# Shaping a minibinder for rhiA

The target is protein rhiA from Saccharothrix, and the sequence used here may be just one domain of it.

Target sequence: MPTKYSLTVRNESTQFQDLCVYQEPVDLGVRNAMSLAWLTAPAWPHTTVTFEWSLDYCFAWSYTGTLKPGTRFRAQQVQQANPQDLTSNQVLFDYADGAHRFVPGKAFGIPELGNLYIRELPTVPADGAAVGIGMSNSGVFAVQAQPNENLVFSPHPSYWLTAGTFAHGEVLDIEQISNSVELQYNAGFQMTAVLNPDNTWTVNSGTQSIAA

The site centers on the target strand that carries T48 to W53, the stretch from W38 to P45, and nearby loops that include N137 and H168. The binder is a 69-residue miniprotein that lays one of its strands alongside the target's and brings helices against the neighboring surface.

Starting binder: DDDDDDDDGKMKIRIYFDFDDFLKWFKRASPGASPEERKRLFEEFLRKFEYYFFDQSFDSGFEYEFIRR

Backbone model:
Amino acid sequence: MPTKYSLTVRNESTQFQDLCVYQEPVDLGVRNAMSLAWLTAPAWPHTTVTFEWSLDYCFAWSYTGTLKPGTRFRAQQVQQANPQDLTSNQVLFDYADGAHRFVPGKAFGIPELGNLYIRELPTVPADGAAVGIGMSNSGVFAVQAQPNENLVFSPHPSYWLTAGTFAHGEVLDIEQISNSVELQYNAGFQMTAVLNPDNTWTVNSGTQSIAA
Amino acid sequence: DDDDDDDDGKMKIRIYFDFDDFLKWFKRASPGASPEERKRLFEEFLRKFEYYFFDQSFDSGFEYEFIRR
């Protein structure tokens, strides 16, 4: 049973918010990777939202057109991955019979634990899709797909929360996000955040009363 | 203790919606609210609800659970 992380968010501002949990790349290894709006949820004023996830990595790809901030990554395929398992930490990305797909195979000559590998085969059309990795079956990081490229992701989860106007899978411009807060699960697997009436965040580790 | 067979890695997001609090927020446009402003606010609510409940559930593989008090 994978460990479950939780985040409970209460919107105490006066406006509707799209809540967005995203991850920041930290020594990811793929320098041009773009963060996606990984988890989103509606929060009308005085609404409480609970997110739960686990460290279940996946490979994911999407038809996106040009990958840029505001583009929507809507995964066409999600495939389970495990950076701690050499039999499931790599995948090939192929285009055949008019469709992109992940196929099994050796992506890297000497794969290492802690990494996720995607080998983009010569068949892949340039700029025809976006490809990357996700967590809990939702995309986290993506790049524009290119033929004959090898992607080596070294994931180190760094979770962030923001509120505003977001759609799930939206490519984020994280340098333009002005009101975000890092979620540090140092003291456990449960956190609570409140968006205050003045649009500041109050974040606490540990248990809050479970809404019932 | 729920036997949930759709654990294909689908993420469940629970939204605890207090209907009384929503009505208070919605009514705060009074007494200056025109019928047009009330209609616009309601349409915005419906659009966001529709997006998350129907469009997002279809596109993302998430399950949004609206839990009403």
């Amino acid at each position: 049973m994978p460990t479950k992380y939780s985040l409970t968010v209460r919107n105490e501002s006066t406006q509707f918010q799209d809540l967005c949990v995203y991850q920041e790349p930290v020594d990811l290894g793929v320098r041009n990777a773009m963060s996606l709006a990984w988890l989103t949820a509606p929060a009308w004023p005085h609404t409480t939202v609970t997110f739960e996830w686990s460290l279940d990595y996946c490979f994911a790809w999407s038809y996106t057109g040009t990958l840029k901030p505001g583009t929507r990554f809507r995964a066409q395929q999600v495939q389970q991955a495990n950076p701690q398992d050499l039999t499931s930490n790599q995948v090939l990305f192929d285009y055949a019979d008019g469709a992109h797909r992940f196929v099994p195979g050796k992506a890297f000559g000497i794969p290492e634990l802690g990494n996720l590998y995607i080998r983009e085969l010569p068949t892949v059309p340039a700029d025809g899709a976006a490809v990357g990795i996700g967590m809990s079956n939702s995309g986290v990081f993506a790049v524009q797909a290119q033929p004959n490229e090898n992607l080596v992701f070294s994931p180190h989860p760094s979770y962030w929360l923001t509120a505003g106007t977001f759609a799930h899978g939206e490519v984020l411009d994280i340098e333009q996000i002005s009101n975000s807060v890092e979620l540090q699960y140092n003291a456990g697997f449960q956190m609570t955040a409140v968006l205050n009436p003045d649009n500041t965040w109050t974040v606490n580790s540990g248990t809050q009363s479970i809404a019932a | 203790d729920d036997d949930d067979d759709d654990d294909d890695g689908k993420m469940k997001i629970r939204i605890y919606f207090d209907f009384d609090d929503f009505l208070k927020w919605f009514k705060r446009a009074s007494p200056g609210a025109s019928p047009e402003e009330r209609k616009r606010l309601f349409e915005e609510f419906l659009r966001k609800f529709e997006y998350y409940f129907f469009d997002q559930s279809f596109d993302s593989g998430f399950e949004y659970e609206f839990i009403r008090r």

All structures here, and all verdicts on whether binding rises, falls or holds, come from computation rather than measurement. Replacements are always in the binder, and each mutant is built on and compared with the best design so far.

## The first strand and the third helix

Does F17->M + Y51->W + Q56->R weaken predicted binding? F17 rests on target W44, Y51 touches target A167, and both Y51 and Q56 hydrogen-bond to target H168.

Result: Yes, it is expected to. M17 moves to target T47, W51 finds no lasting partner, and R56 bonds to target T40 instead. Giving up the links to H168 may be the cost, though the three replacements cannot be separated.

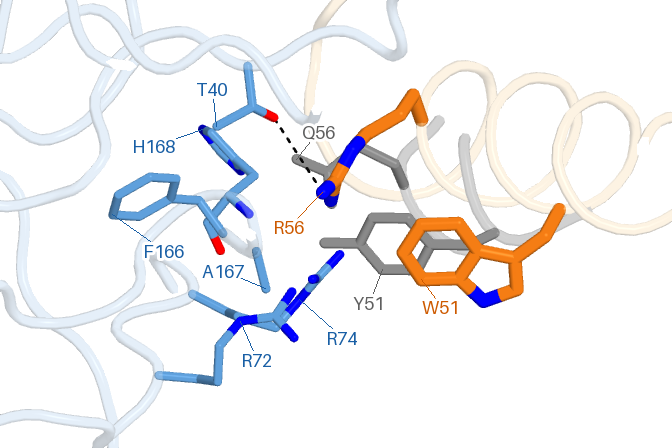
Q56->R and Y51->W near target T40, A167 and H168, with old side chains in gray, new ones in orange and target residues in blue. Throughout, dashed lines are the polar contacts of just the one model drawn; a bond that most other predictions lack is treated as absent in the text.

Is the R14->K mutant predicted to bind less well than the best design so far? R14 pairs its backbone with target T50 and forms a salt bridge with target E52.

Result: No, it is expected to bind about as well, and R14 stays. Lysine keeps the backbone bond but loses the salt bridge, which suggests that this charge pair adds little.

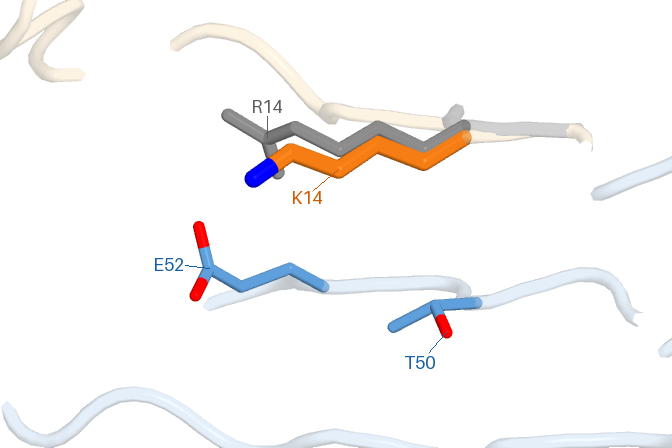
R14->K beside target T50 and E52.

## The surface around target P42

Suppose Y52->D + F66->H were introduced. What would happen to predicted binding? Y52 hydrogen-bonds to target D18 and covers target T40, A41 and P42, while F66 lies against target P42 and W44.

Result: It would probably weaken greatly. The model yields no reliable bound arrangement, so new contacts cannot be read. Two aromatic rings give way to more polar groups at a largely nonpolar patch, and the aspartate may also repel target D18.

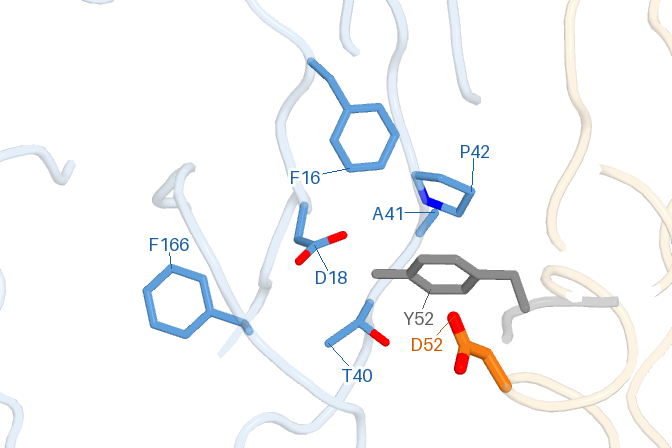
Y52->D with target D18, T40, A41 and P42.

Does Y52->E + F66->K, which replaces the same two rings around target P42, make the modelled association less stable?

Result: Yes, it is predicted to be less stable, and again the binder's placement is uncertain. Longer charged side chains seem to be poor substitutes too, though neither mutant shows which ring matters more.

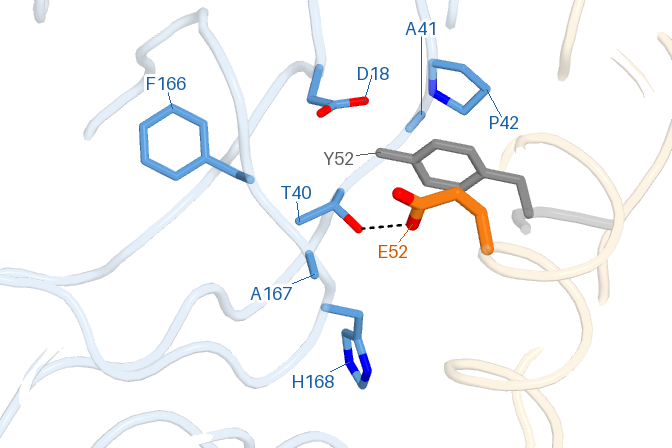
Y52->E with target D18, T40, A41 and P42.

## Strand pairing and its flanks

What is the expected affinity change for M11->A? M11, just before the binder's first strand, touches target L39, E52 and W53.

Result: An increase, and A11 is carried forward. Alanine touches only L39, but binder K12 gains a backbone hydrogen bond with target E52 and binder K10 reaches target N137. The smaller side chain may let the strands pair over a longer stretch.

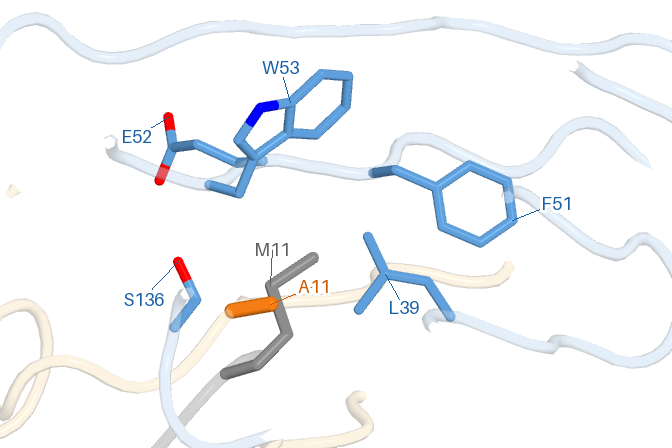
M11->A near target L39, E52 and W53.

Does I13->L + S60->Y weaken computed binding? I13 sits against target F51, and S60 only grazes target H168.

Result: Yes, the prediction is weaker binding. Y60 meets H168 and bonds to the backbone of target F73, but the binder shifts. L13 moves to target L39, and binder R14 takes over from K12 in pairing with target E52, ending up near the like charge of target K4. This slipped pairing may outweigh the new contacts.

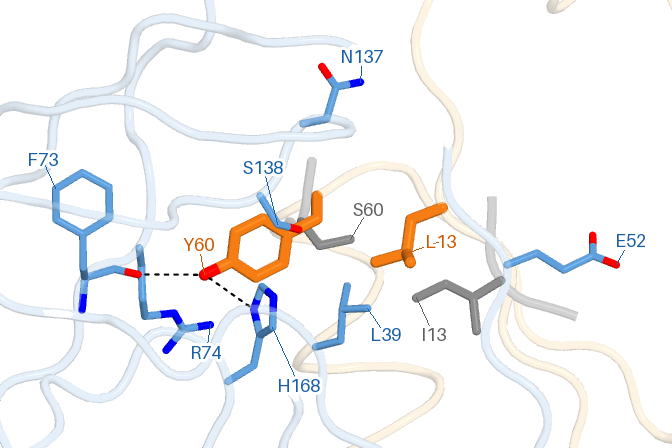
I13->L and S60->Y with target L39, E52, F73 and H168, the old binder overlaid on the new pose.

Is the K12->N + F45->Q mutant expected to bind less well than the best design so far? K12 pairs through its backbone with target E52, and F45 leans on target W44.

Result: No, it is predicted to bind better, and both replacements are kept. N12 preserves the pairing and Q45 hydrogen-bonds to W44, although binder K48 loses its salt bridge with target D18. A polar partner may suit that side of the tryptophan, but either replacement could be responsible.

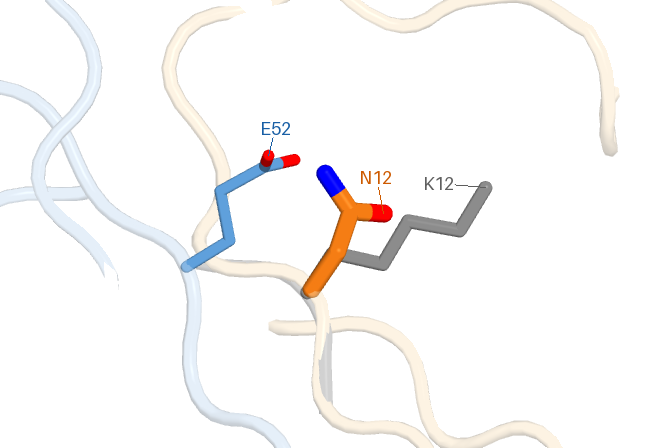
K12->N beside target E52.

## Loops and helices around the strand

Suppose G9->E + Y51->F + Y52->G were introduced. What would happen to predicted binding? G9 skims target D56, S136 and N137, and Y51 skims target R72, A167 and H168. Y52 bonds to target D18 and covers target T40 to P42.

Result: It would probably weaken greatly. E9 reaches target D56 and Q80, but F51 and G52 hold no lasting contact, and binder Q45 and Q56 lose their hydrogen bonds. Removing the Y52 side chain is a plausible main cause, since glycine leaves a gap and tends to destabilize helices.

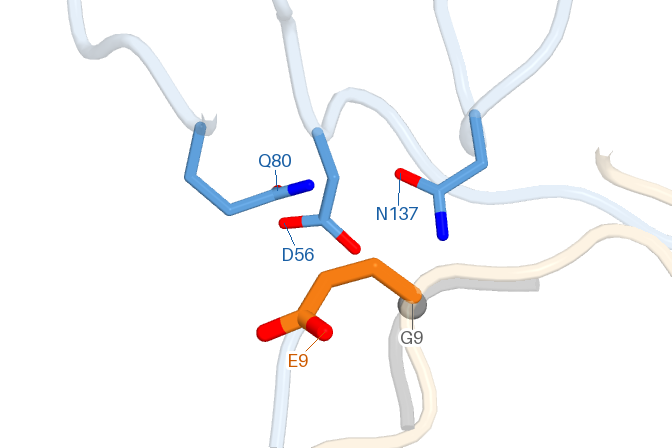
G9->E near target D56, Q80 and N137.

Is W25->H + F62->T predicted to make the association less stable? W25 lies against target W44 and P45 and bonds to the backbone of target T14. F62 touches target L39, S138 and H168.

Result: Yes, the modelled association is less stable. H25 retains only P45, and T62 is left with a hydrogen bond to S138. Both side chains are smaller and more polar, so they probably bury less surface.

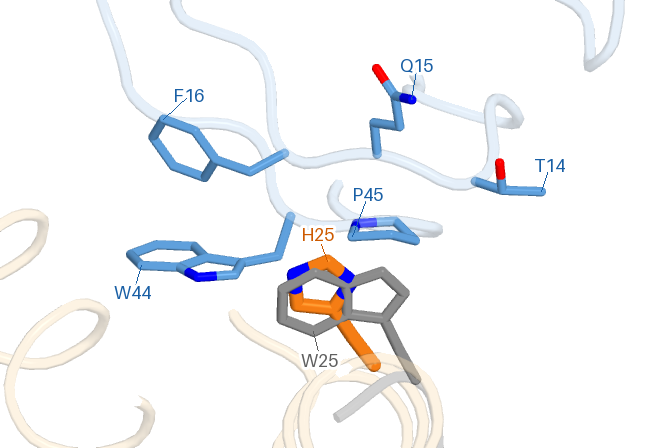
W25->H with target T14, W44 and P45.

What is the expected affinity change for D6->I + A11->G + F62->I? D6 brushes target K4, A11 touches target L39, and F62 spans target L39, S138 and H168.

Result: A decrease. I6 has no regular partner, G11 makes a backbone bond to target D56, and I62 keeps only H168. The strand slips again, with binder R14 pairing with target E52 instead of T50. Losing both contacts from positions 11 and 62 to L39 may loosen its alignment.

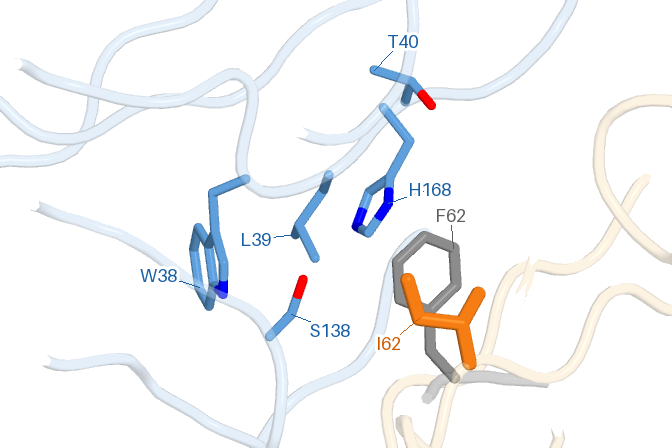
F62->I with target L39, S138 and H168.

Is D21->E expected to weaken binding? D21 rests against target H46.

Result: No, predicted binding looks unaffected, and D21 stays. Glutamate makes the same contact with the same charge, so the extra length appears to matter little.

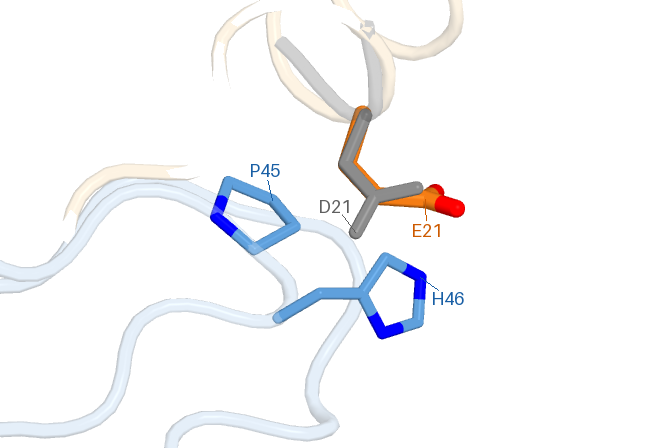
D21->E beside target P45 and H46.

Is the G9->R + N12->Y + P31->K mutant predicted to bind less well than the best design so far? G9 lightly touches target D56, S136 and N137, N12 pairs with target E52, and P31 has no lasting target contact.

Result: No, it is expected to bind better, and all three are carried forward. R9 lies against target D56 and Q80, binder D8 gains a backbone bond to target K4, Y12 keeps the pairing, and K31 still has no partner. Arginine may suit the acidic D56, and tyrosine favors strands, but no replacement is tested alone.

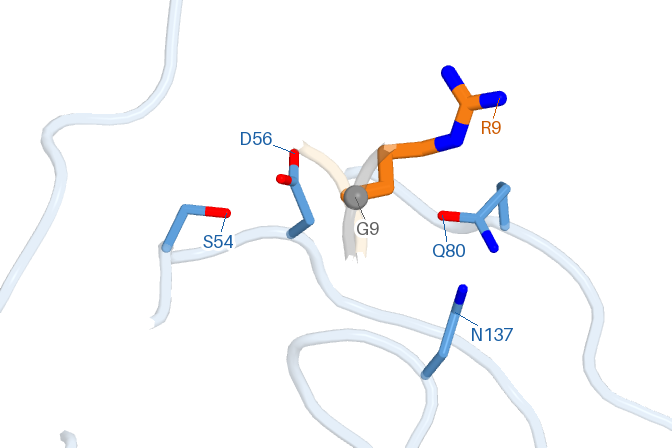
G9->R near target S54, D56, Q80 and N137.

## The target strand and the W44 loop

Suppose R14->K + W25->Y + F54->E were introduced. What would happen to predicted binding? R14 engages target T50 and E52, W25 meets target T14, W44 and P45, and F54 has no regular target partner.

Result: It would probably weaken. Y25 keeps W44 and P45 but loses the bond to T14, and E54 makes no lasting contact. The binder shifts, pairing K14 with target E52. Since R14->K alone had little effect earlier, the other replacements or the combination are likelier causes.

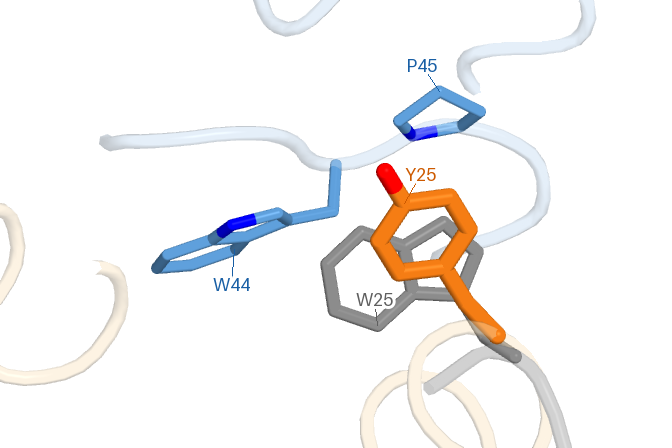
W25->Y with target W44 and P45, the old binder overlaid on the new pose.

Does Y16->E + R28->M make the modelled association less stable? Y16 touches target T48 and pairs with its backbone, while R28 has no lasting target contact.

Result: No, computed stability is about the same, and neither replacement is kept. E16 makes both contacts with T48, and M28 gains no partner. Position 16 seems to work mainly through its backbone.

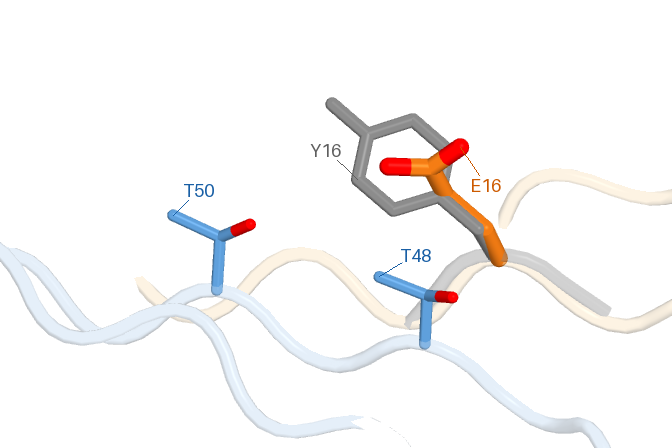
Y16->E beside target T48 and T50.

What is the expected affinity change for Y12->L + Q45->H + Y52->Q? Y12 pairs with target E52, Q45 bonds to target W44, and Y52 engages target D18 and T40 to P42.

Result: A large decrease. L12 and H45 preserve their hydrogen bonds, and H45 adds target F16. Q52 retains only P42, however, and binder F66 loses its hold on that proline. The missing tyrosine is the likeliest explanation, in line with the other mutants at position 52.

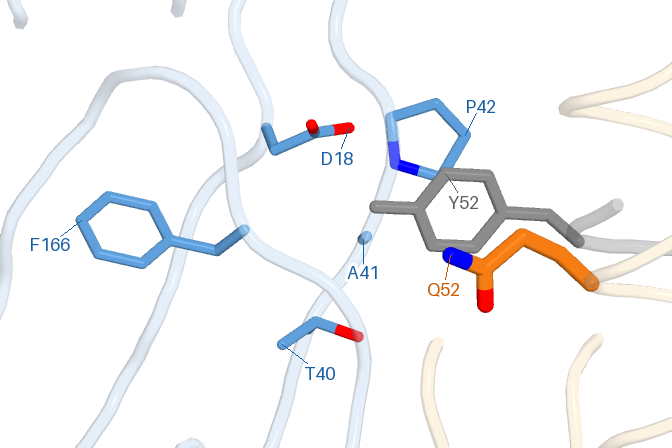
Y52->Q with target D18, T40, A41 and P42.

## What this target wants from a binder

The best design overall comes from the G9->R + N12->Y + P31->K mutant. It differs from the start by G9->R + M11->A + K12->Y + P31->K + F45->Q and is predicted to bind far better, with a confidently modelled interface.

Final binder: DDDDDDDDRKAYIRIYFDFDDFLKWFKRASKGASPEERKRLFEEQLRKFEYYFFDQSFDSGFEYEFIRR

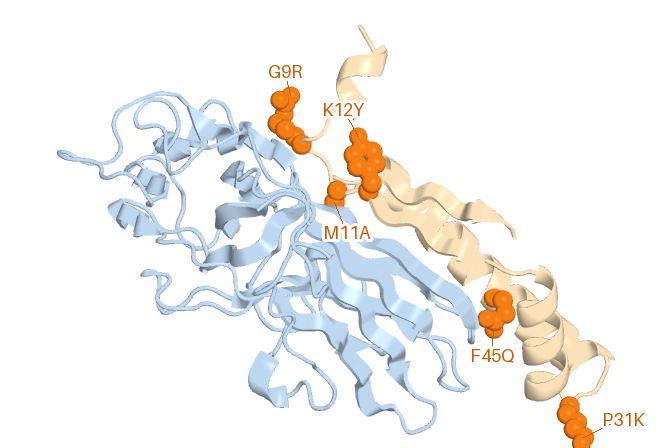
The whole final complex, with the target in pale blue, the binder in pale orange and side chains that differ from the start as orange spheres.

The predictions favor a strand whose positions 12, 14 and 16 pair through their backbones with target E52, T50 and T48. Side chains at these positions can vary, while the nonpolar I13 and I15 face target F51, V49 and P42. Just ahead of the strand, alanine is preferred to methionine at 11, the only gain traced to a single replacement. R9 near target D56 and Q45 at target W44 each belong to favorable combinations.

They also favor aromatic cover beside the strand: binder Y52 and F66 at target P42, W25 at target W44 and P45, and F62 between target L39 and H168. Tyrosine at 52 has the most consistent support, offering both a broad ring and a hydrogen bond to target D18, although these positions were only ever changed together with others.

The changes to avoid, on these predictions, are smaller or charged substitutes for those rings, and combinations that slide the strand out of alignment even when they create new contacts.